Q: What is the target, and where does the binder sit on it? These are the sequences.

Target: MLIGWGRSSVLGGILGKVVDTGDTDFELTTKSDEWVLADFWAPWCGPCRMVAPVLSQIAEEREITIAKVNTDVNPLTSGRFSIRGIPALILFRDGEVVDRMTGAMPKQSMDSWLDKHMS

Starting nanobody: QVQLVESGGGLVQAGGSLRLSCAASGFTSSTVPMAWFRRAPGKEREFVAAINLRDGSTFYTDSVKGRFTISRDHAKNTVSLQMNSLRPEDTAVYYCAAGVINSNGGIEVKYWGQGTRVTVSA

Predicted starting complex, target first:
């Protein structure tokens, strides 16, 4: 009964979370936690589908919010950050952009990228 | 250079059908998805449908699933969008687009046609 619903709470040890966000709530989402990694994606994007499980694993391992933005239905957010190629990842700390990258990469490379910023 | 030319737009009553065509030339091995986007008056451009030129897989935005069909004719080097059960909300300029896989593995929609207007009257 105390076990929460959702991806991050039931099976132990999950430090972060994965949420959907977009044109109505993106700014608030980036300010909701110290570390937010925005994932700009679309269903038709093969590389995006390969990155999704890696990001879920990162959310299990780190105190970070993965904020997923479907570019098909969130044009204002995508335009604000000038998203041209997907997948695109933008790292926020306390609501401010820290770094960004475009394209798929293996988990080890993504961990190294995050470690550069997250101590 | 990739060049895209759309045709087939026009005025149609709600419930009717149109078939859009996109004649394409100048493709390279890195040209993988072709897609249709649309822009309604006063709105941002939105994705409609895509086809992967290598494996033929197709993708649709939810609002057109079951009504629109994207297909490719290799012999004519064209991509088509069959639009059935049209609604006034489908009124827009429709753009053919071609995407490329970048060296980093990302997909960028790089080439655009000039657009063809579709008007669906009530």
């Amino acid at each position: 009964m105390l076990i929460g619903w959702g991806r991050s709470s039931v099976l132990g040890g999950i430090l972060g979370k994965v949420v959907d966000t977009g044109d109505t709530d993106f700014e608030l989402t980036t300010k909701s936690d110290e570390w937010v990694l925005a994932d700009f994606w679309a269903p038709w994007c093969g590389p995006c589908r390969m990155v999704a499980p890696v990001l879920s694993q990162i959310a299990e391992e780190r105190e970070i919010t993965i904020a997923k933005v479907n570019t098909d239905v969130n044009p204002l957010t995508s335009g604000r950050f000038s998203i041209r190629g997907i997948p695109a990842l933008i790292l926020f700390r306390d609501g401010e952009v820290v770094d960004r990258m475009t394209g798929a990469m293996p988990k080890q490379s993504m961990d190294s990228w995050l470690d550069k910023h997250m101590s | 250079q990739v060049q895209l030319v759309e045709s087939g737009g026009g005025l149609v009553q709600a419930g009717g059908s149109l078939r859009l065509s996109c004649a394409a030339s100048g493709f390279t091995s890195s040209t993988v998805p072709m897609a249709w986007f649309r822009r309604a008056p006063g709105k941002e451009r939105e994705f409609v449908a895509a086809i992967n030129l290598r494996d033929g897989s197709t993708f649709y935005t939810d609002s057109v699933k079951g009504r629109f069909t994207i297909s490719r004719d290799h012999a004519k080097n064209t991509v088509s969008l069959q639009m059935n059960s049209l609604r006034p909300e489908d009124t827009a300029v429709y753009y053919c687009a071609a995407g490329v896989i970048n060296s980093n593995g990302g997909i960028e929609v790089k080439y655009w046609g000039q657009g063809t207007r579709v008007t669906v009257s009530a």

A: The target is an archaeal thioredoxin. The site covers its active-site region, including P43, W44, P47 and R49, along with D72, P75, L76, the R84 to P87 loop and T102 to A104. Numbering is sequential along each chain, with no antibody scheme. All structures and binding effects here are computed, not measured.

Q: What does I107T in the binder's CDR3 do?

A: The mutant is expected to be a far weaker binder than the start. Binder I107 rests against target W44 and P47 and makes a backbone hydrogen bond with target I86. The mutant cannot be placed reliably, but threonine's hydroxyl probably suits that nonpolar patch poorly.

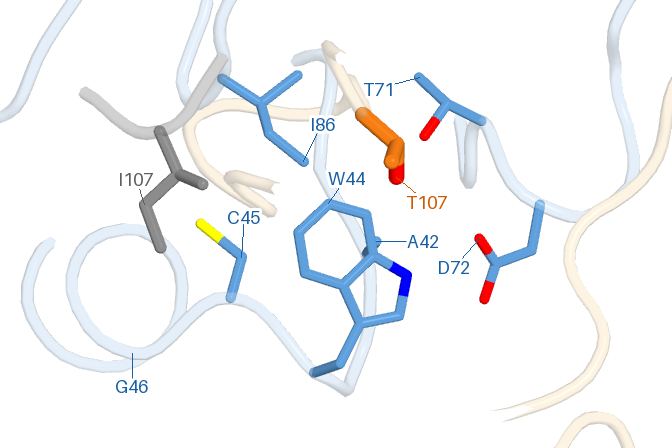
I107T is overlaid on the starting pose near target W44, C45 and I86, with the old side chain gray, the new one orange and target residues blue. Dashes in these pictures mark polar contacts in a single prediction; the text goes by what most predictions agree on, which may be fewer bonds.

Q: And G106D with E108Q, both in CDR3?

A: Predicted binding is far weaker than for the start. Binder G106 grazes target I86, P87 and G103, while binder E108 forms a salt bridge with target R84. Aspartate adds charge near the target's loops and glutamine removes the bridging charge, but no dependable pose shows which matters.

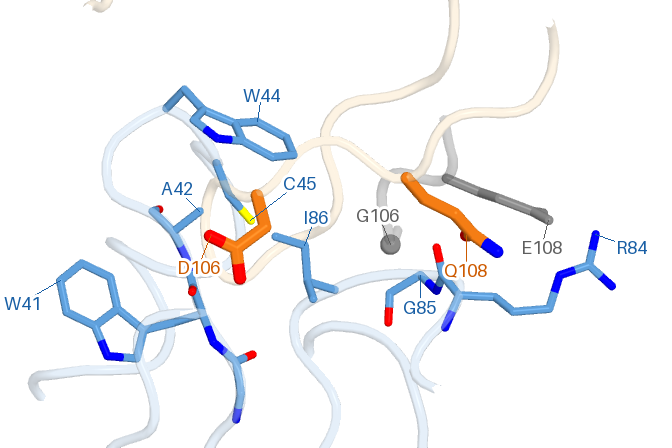
G106D and E108Q are overlaid on the starting pose near target W44, R84, G85 and I86.

Q: What about E108W alone?

A: It scores far below the start. Tryptophan cannot pair with the charge of target R84, and its bulk may be hard to fit beside that loop. Its own contacts are unknown, since the mutant's placement is uncertain.

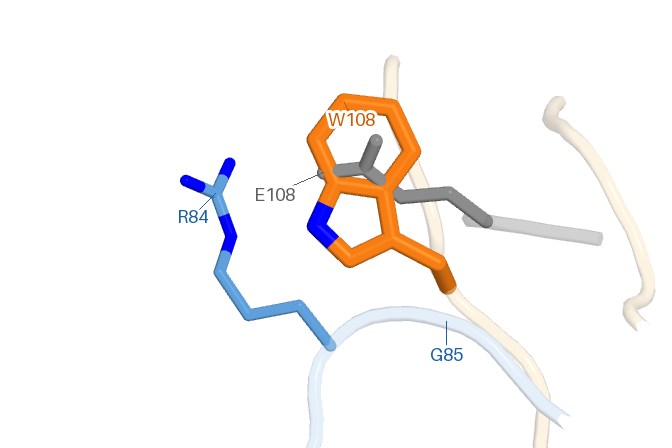
E108W is overlaid on the starting pose beside target R84 and G85.

Q: How does F59M in CDR2 fare?

A: It is expected to be a much weaker binder. In the start, binder F59 lies against target P43, W44 and R49. No reliable pose emerges with methionine, which may be too flexible to replace a flat ring against proline and tryptophan.

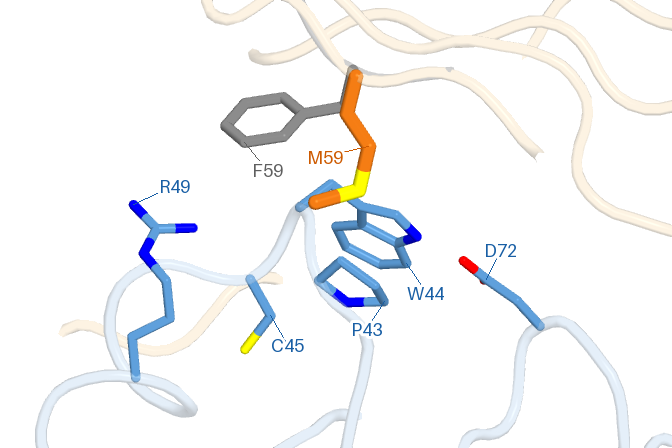
F59M is overlaid on the starting pose near target P43, W44 and R49.

Q: What if G106D comes with E108Y?

A: This mutant scores far below the start, which remains the running best. Tyrosine cannot keep the salt bridge to target R84, and the complex is too uncertain to read. Both mutants carrying G106D also alter binder E108, so the aspartate's own effect is unresolved.

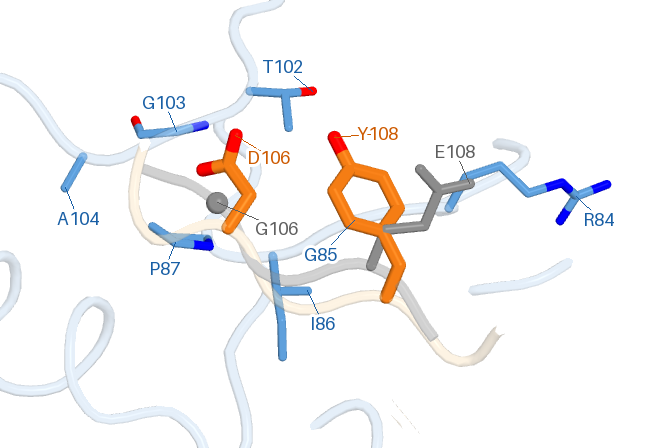
G106D and E108Y are shown with target R84 to P87 and T102 to A104.

Q: What about S57E in CDR2 with V109F in CDR3?

A: Predicted binding is far stronger, and this becomes the running best. Binder S57 has no steady contact, whereas E57 forms a salt bridge with target R49. Binder V109 only brushes target W44 and R84, whereas F109 packs against that tryptophan. Binder N104 also settles against target T102. Both charge pairing and aromatic packing plausibly help, but their contributions cannot be separated.

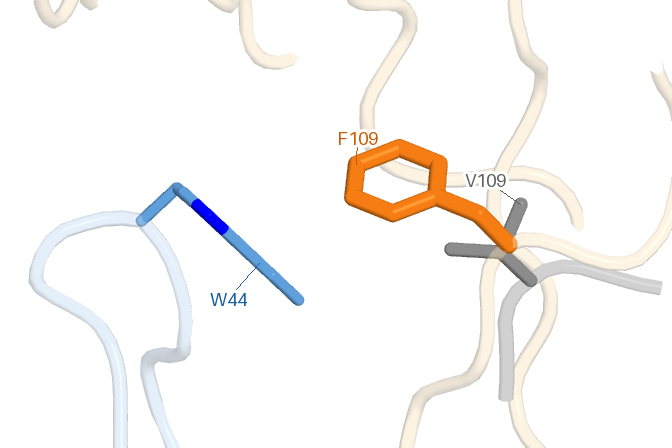
V109F is shown beside target W44.

Q: With those two carried forward, what does G106S do?

A: It scores above the running best and is kept. Glycine only skims the target, while serine fits against target G85 and I86. Binder N104 trades its packing on target T102 for hydrogen bonds to the backbone of target T102 and A104. Binder E108 gains contact with target G85, although binder P33 eases off target W44. A small side chain may help seat CDR3 along these loops.

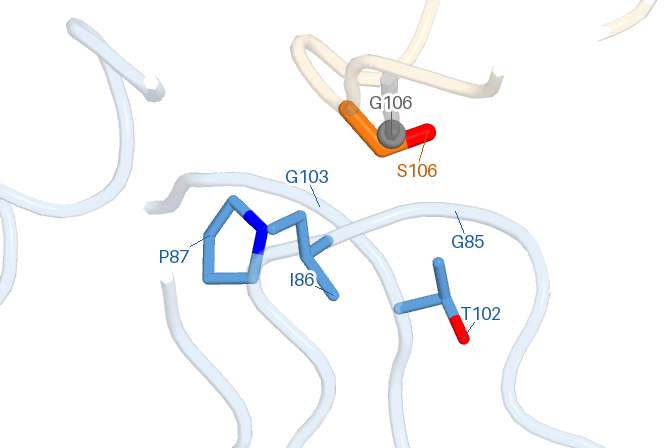
G106S is shown with target G85, I86, P87, T102 and G103.

Q: And P33Y in CDR1?

A: Predicted binding is about the same, so it is not kept. Proline hardly reaches target W44, while tyrosine packs against it and hydrogen-bonds to the backbone of target W44 and G46. Binder A50 loses its contact with that tryptophan, which may offset the gains.

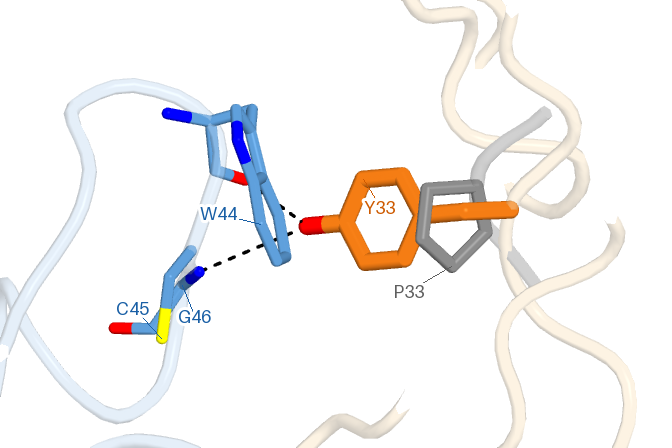
P33Y is shown with target W44, C45 and G46.

Q: What happens with N104I in CDR3?

A: It scores level with the running best, which stays. Binder N104 hydrogen-bonds to the backbone of target T102 and A104 and lies against target G103. Isoleucine retains only the backbone bond to target A104. Elsewhere, binder I101 meets target P47 and binder G105 bonds to target A104, while binder S106 loses its packing. These shifts may cancel out.

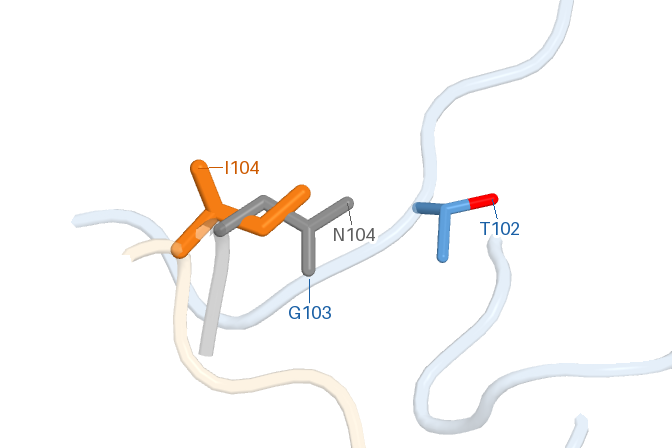
N104I is shown beside target T102 and G103.

Q: How about F59I?

A: The mutant is expected to be a far weaker binder. In the running best, F59 touches both target P43 and W44, but isoleucine reaches only the proline. Hydrophobicity alone seems insufficient here without the ring's breadth.

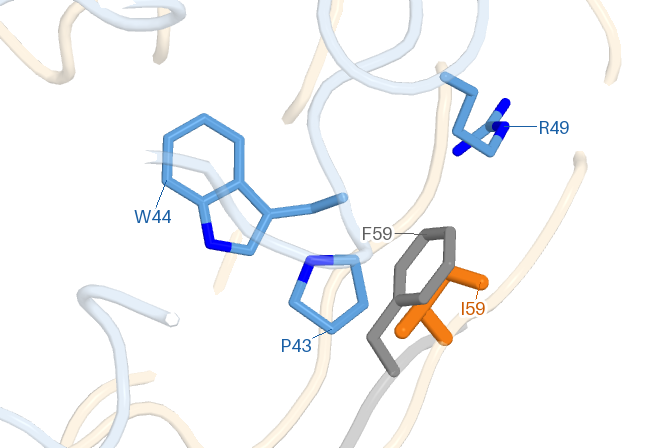
F59I is shown with target P43, W44 and R49.

Q: What does N104S do?

A: Predicted binding is essentially unchanged, and asparagine stays. Serine keeps the backbone bond to target A104 but gives up the contacts with target T102 and G103. As with isoleucine, this suggests those contacts are dispensable.

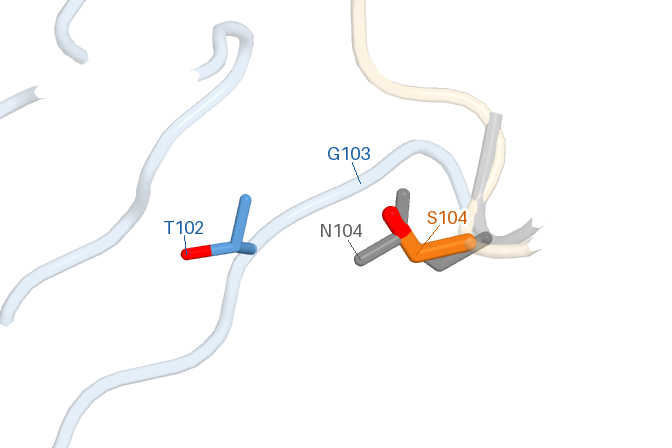
N104S is shown beside target T102 and G103.

Q: And F59V together with E108S?

A: The pair scores far below the running best. Valine still touches target P43 and W44, but serine loses the salt bridge and scarcely reaches target R84 and G85. The binder's framework E44 also loses contact with target L76. Losing the ring could explain this, given the other F59 mutants, but neither mutation is isolated here.

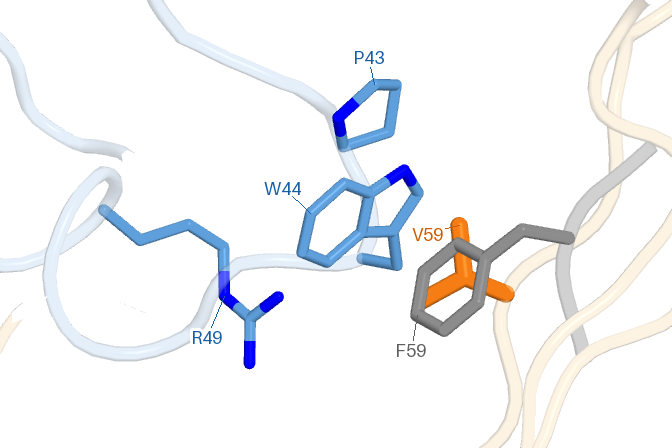
F59V is shown with target P43, W44 and R49.

Q: How does I107V fare?

A: It scores about even with the running best and is not adopted. Valine keeps the packing on target W44 and P47 and the backbone bond to target I86, and also touches target C45. Valine and threonine are nearly the same shape, so their contrast points to a need for a nonpolar side chain, although the two mutants have different backgrounds.

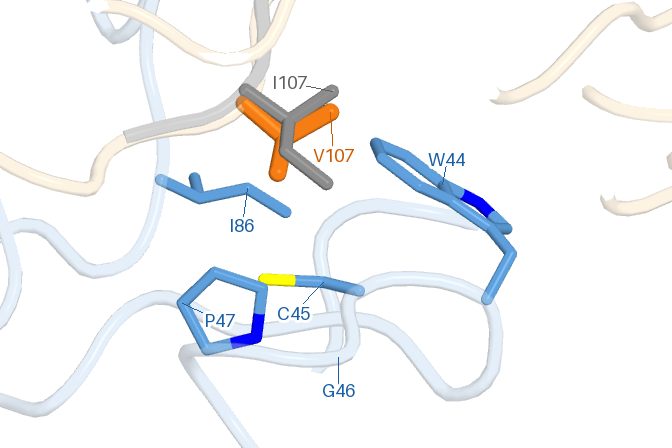
I107V is shown with target W44, C45, P47 and I86.

Q: And I107G?

A: Predicted binding is far weaker. The backbone bond to target I86 survives, but glycine has no side chain to cover target W44 and P47. Binder A50, N104 and E108 also lose contacts with target W44, A104 and G85, respectively. The nonpolar side chain probably helps anchor the surrounding interface.

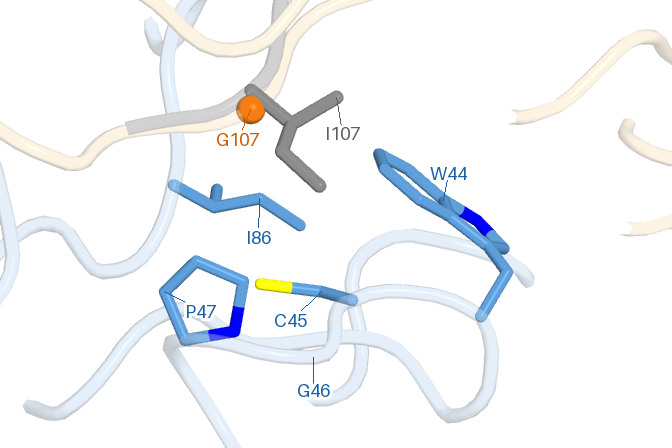
I107G is shown with target W44, C45, P47 and I86.

Q: What about N104D with F109I?

A: This mutant is expected to be a weaker binder than the running best. Aspartate rests against target T102 but lacks asparagine's hydrogen bonds to target T102 and A104. Isoleucine still contacts target W44, as binder P33 now does, while binder E108 slips off target G85. The cost could come from placing a charge beside the target's backbone, from losing the aromatic ring, or from both.

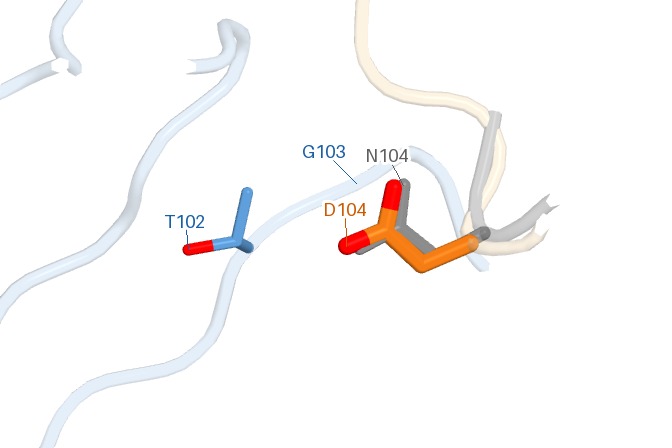
N104D is shown beside target T102 and G103.

Q: What do G105N and E108G do together in CDR3?

A: Predicted binding holds about steady, so neither is kept. Binder G105 makes only glancing contacts, while asparagine packs against target A104 and forms a backbone bond with it. Glycine at binder position 108 gives up the salt bridge to target R84, and binder S106 loses its packing. The new contacts may compensate, but either way the bridge appears not to be essential in this setting.

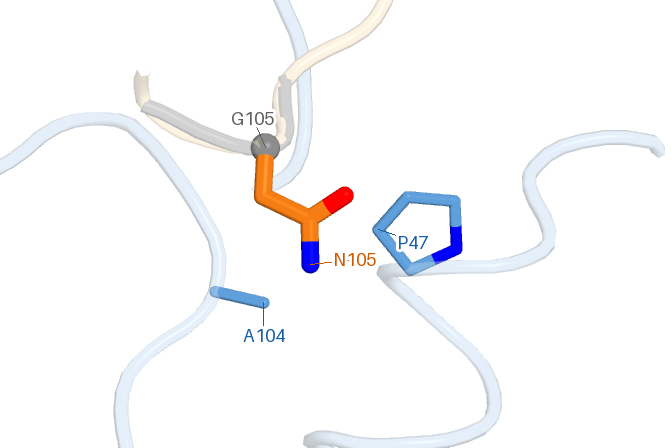
G105N is shown with target P47 and A104.

Q: And P33L?

A: It scores above the running best and takes its place. Leucine packs against target W44, which proline only brushes, while binder A50 loses its contact there. Tyrosine makes the same trade without a gain, so leucine's smaller aliphatic shape may fit better, though the contacts alone do not explain the difference.

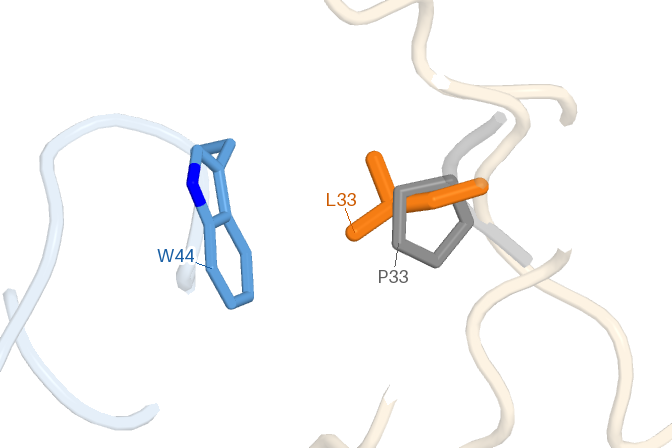
P33L is shown beside target W44.

Q: Which design comes out best overall?

A: The one carrying P33L, S57E, G106S and V109F. It is expected to be a far stronger binder than the start, and its interface is predicted with confidence.

Its sequence is: QVQLVESGGGLVQAGGSLRLSCAASGFTSSTVLMAWFRRAPGKEREFVAAINLRDGETFYTDSVKGRFTISRDHAKNTVSLQMNSLRPEDTAVYYCAAGVINSNGSIEFKYWGQGTRVTVSA

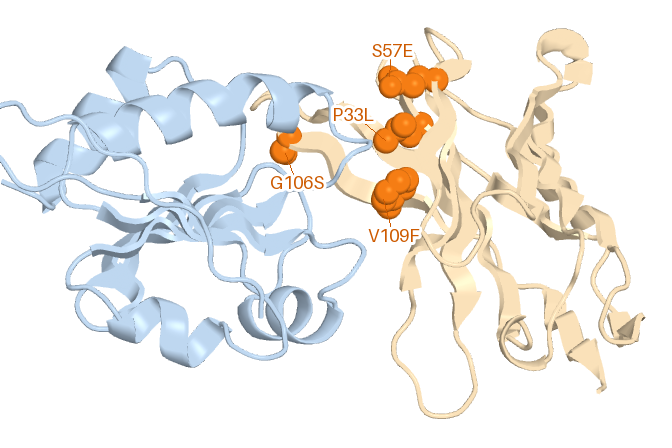
The whole final complex is shown with the target pale blue, the binder pale orange and the side chains that differ from the start as orange spheres.

Q: What does this target want from a binder?

A: The predictions favor nonpolar side chains gathered around target W44. On the binder, that means leucine at 33, phenylalanine at 59, and isoleucine or valine at 107. Binder F109 and framework F47 join that cluster, while framework E44 lies against target P75 and L76, though no mutant probes those framework positions.

Around this core, they favor a small serine at binder 106 and CDR3 backbone bonds to target I86 and A104. They also favor glutamate at binder 57 facing target R49, with its benefit seen only alongside F109. Glutamate at binder 108 suits target R84, although glycine is tolerated there together with G105N. Binder position 104 accepts asparagine, serine or isoleucine.

The predictions argue against replacing the binder's F59 ring with an aliphatic side chain, putting threonine or glycine at 107, or putting tryptophan at 108. Aspartate at binder 104 or 106 is also suspect, though that evidence comes only from paired mutations.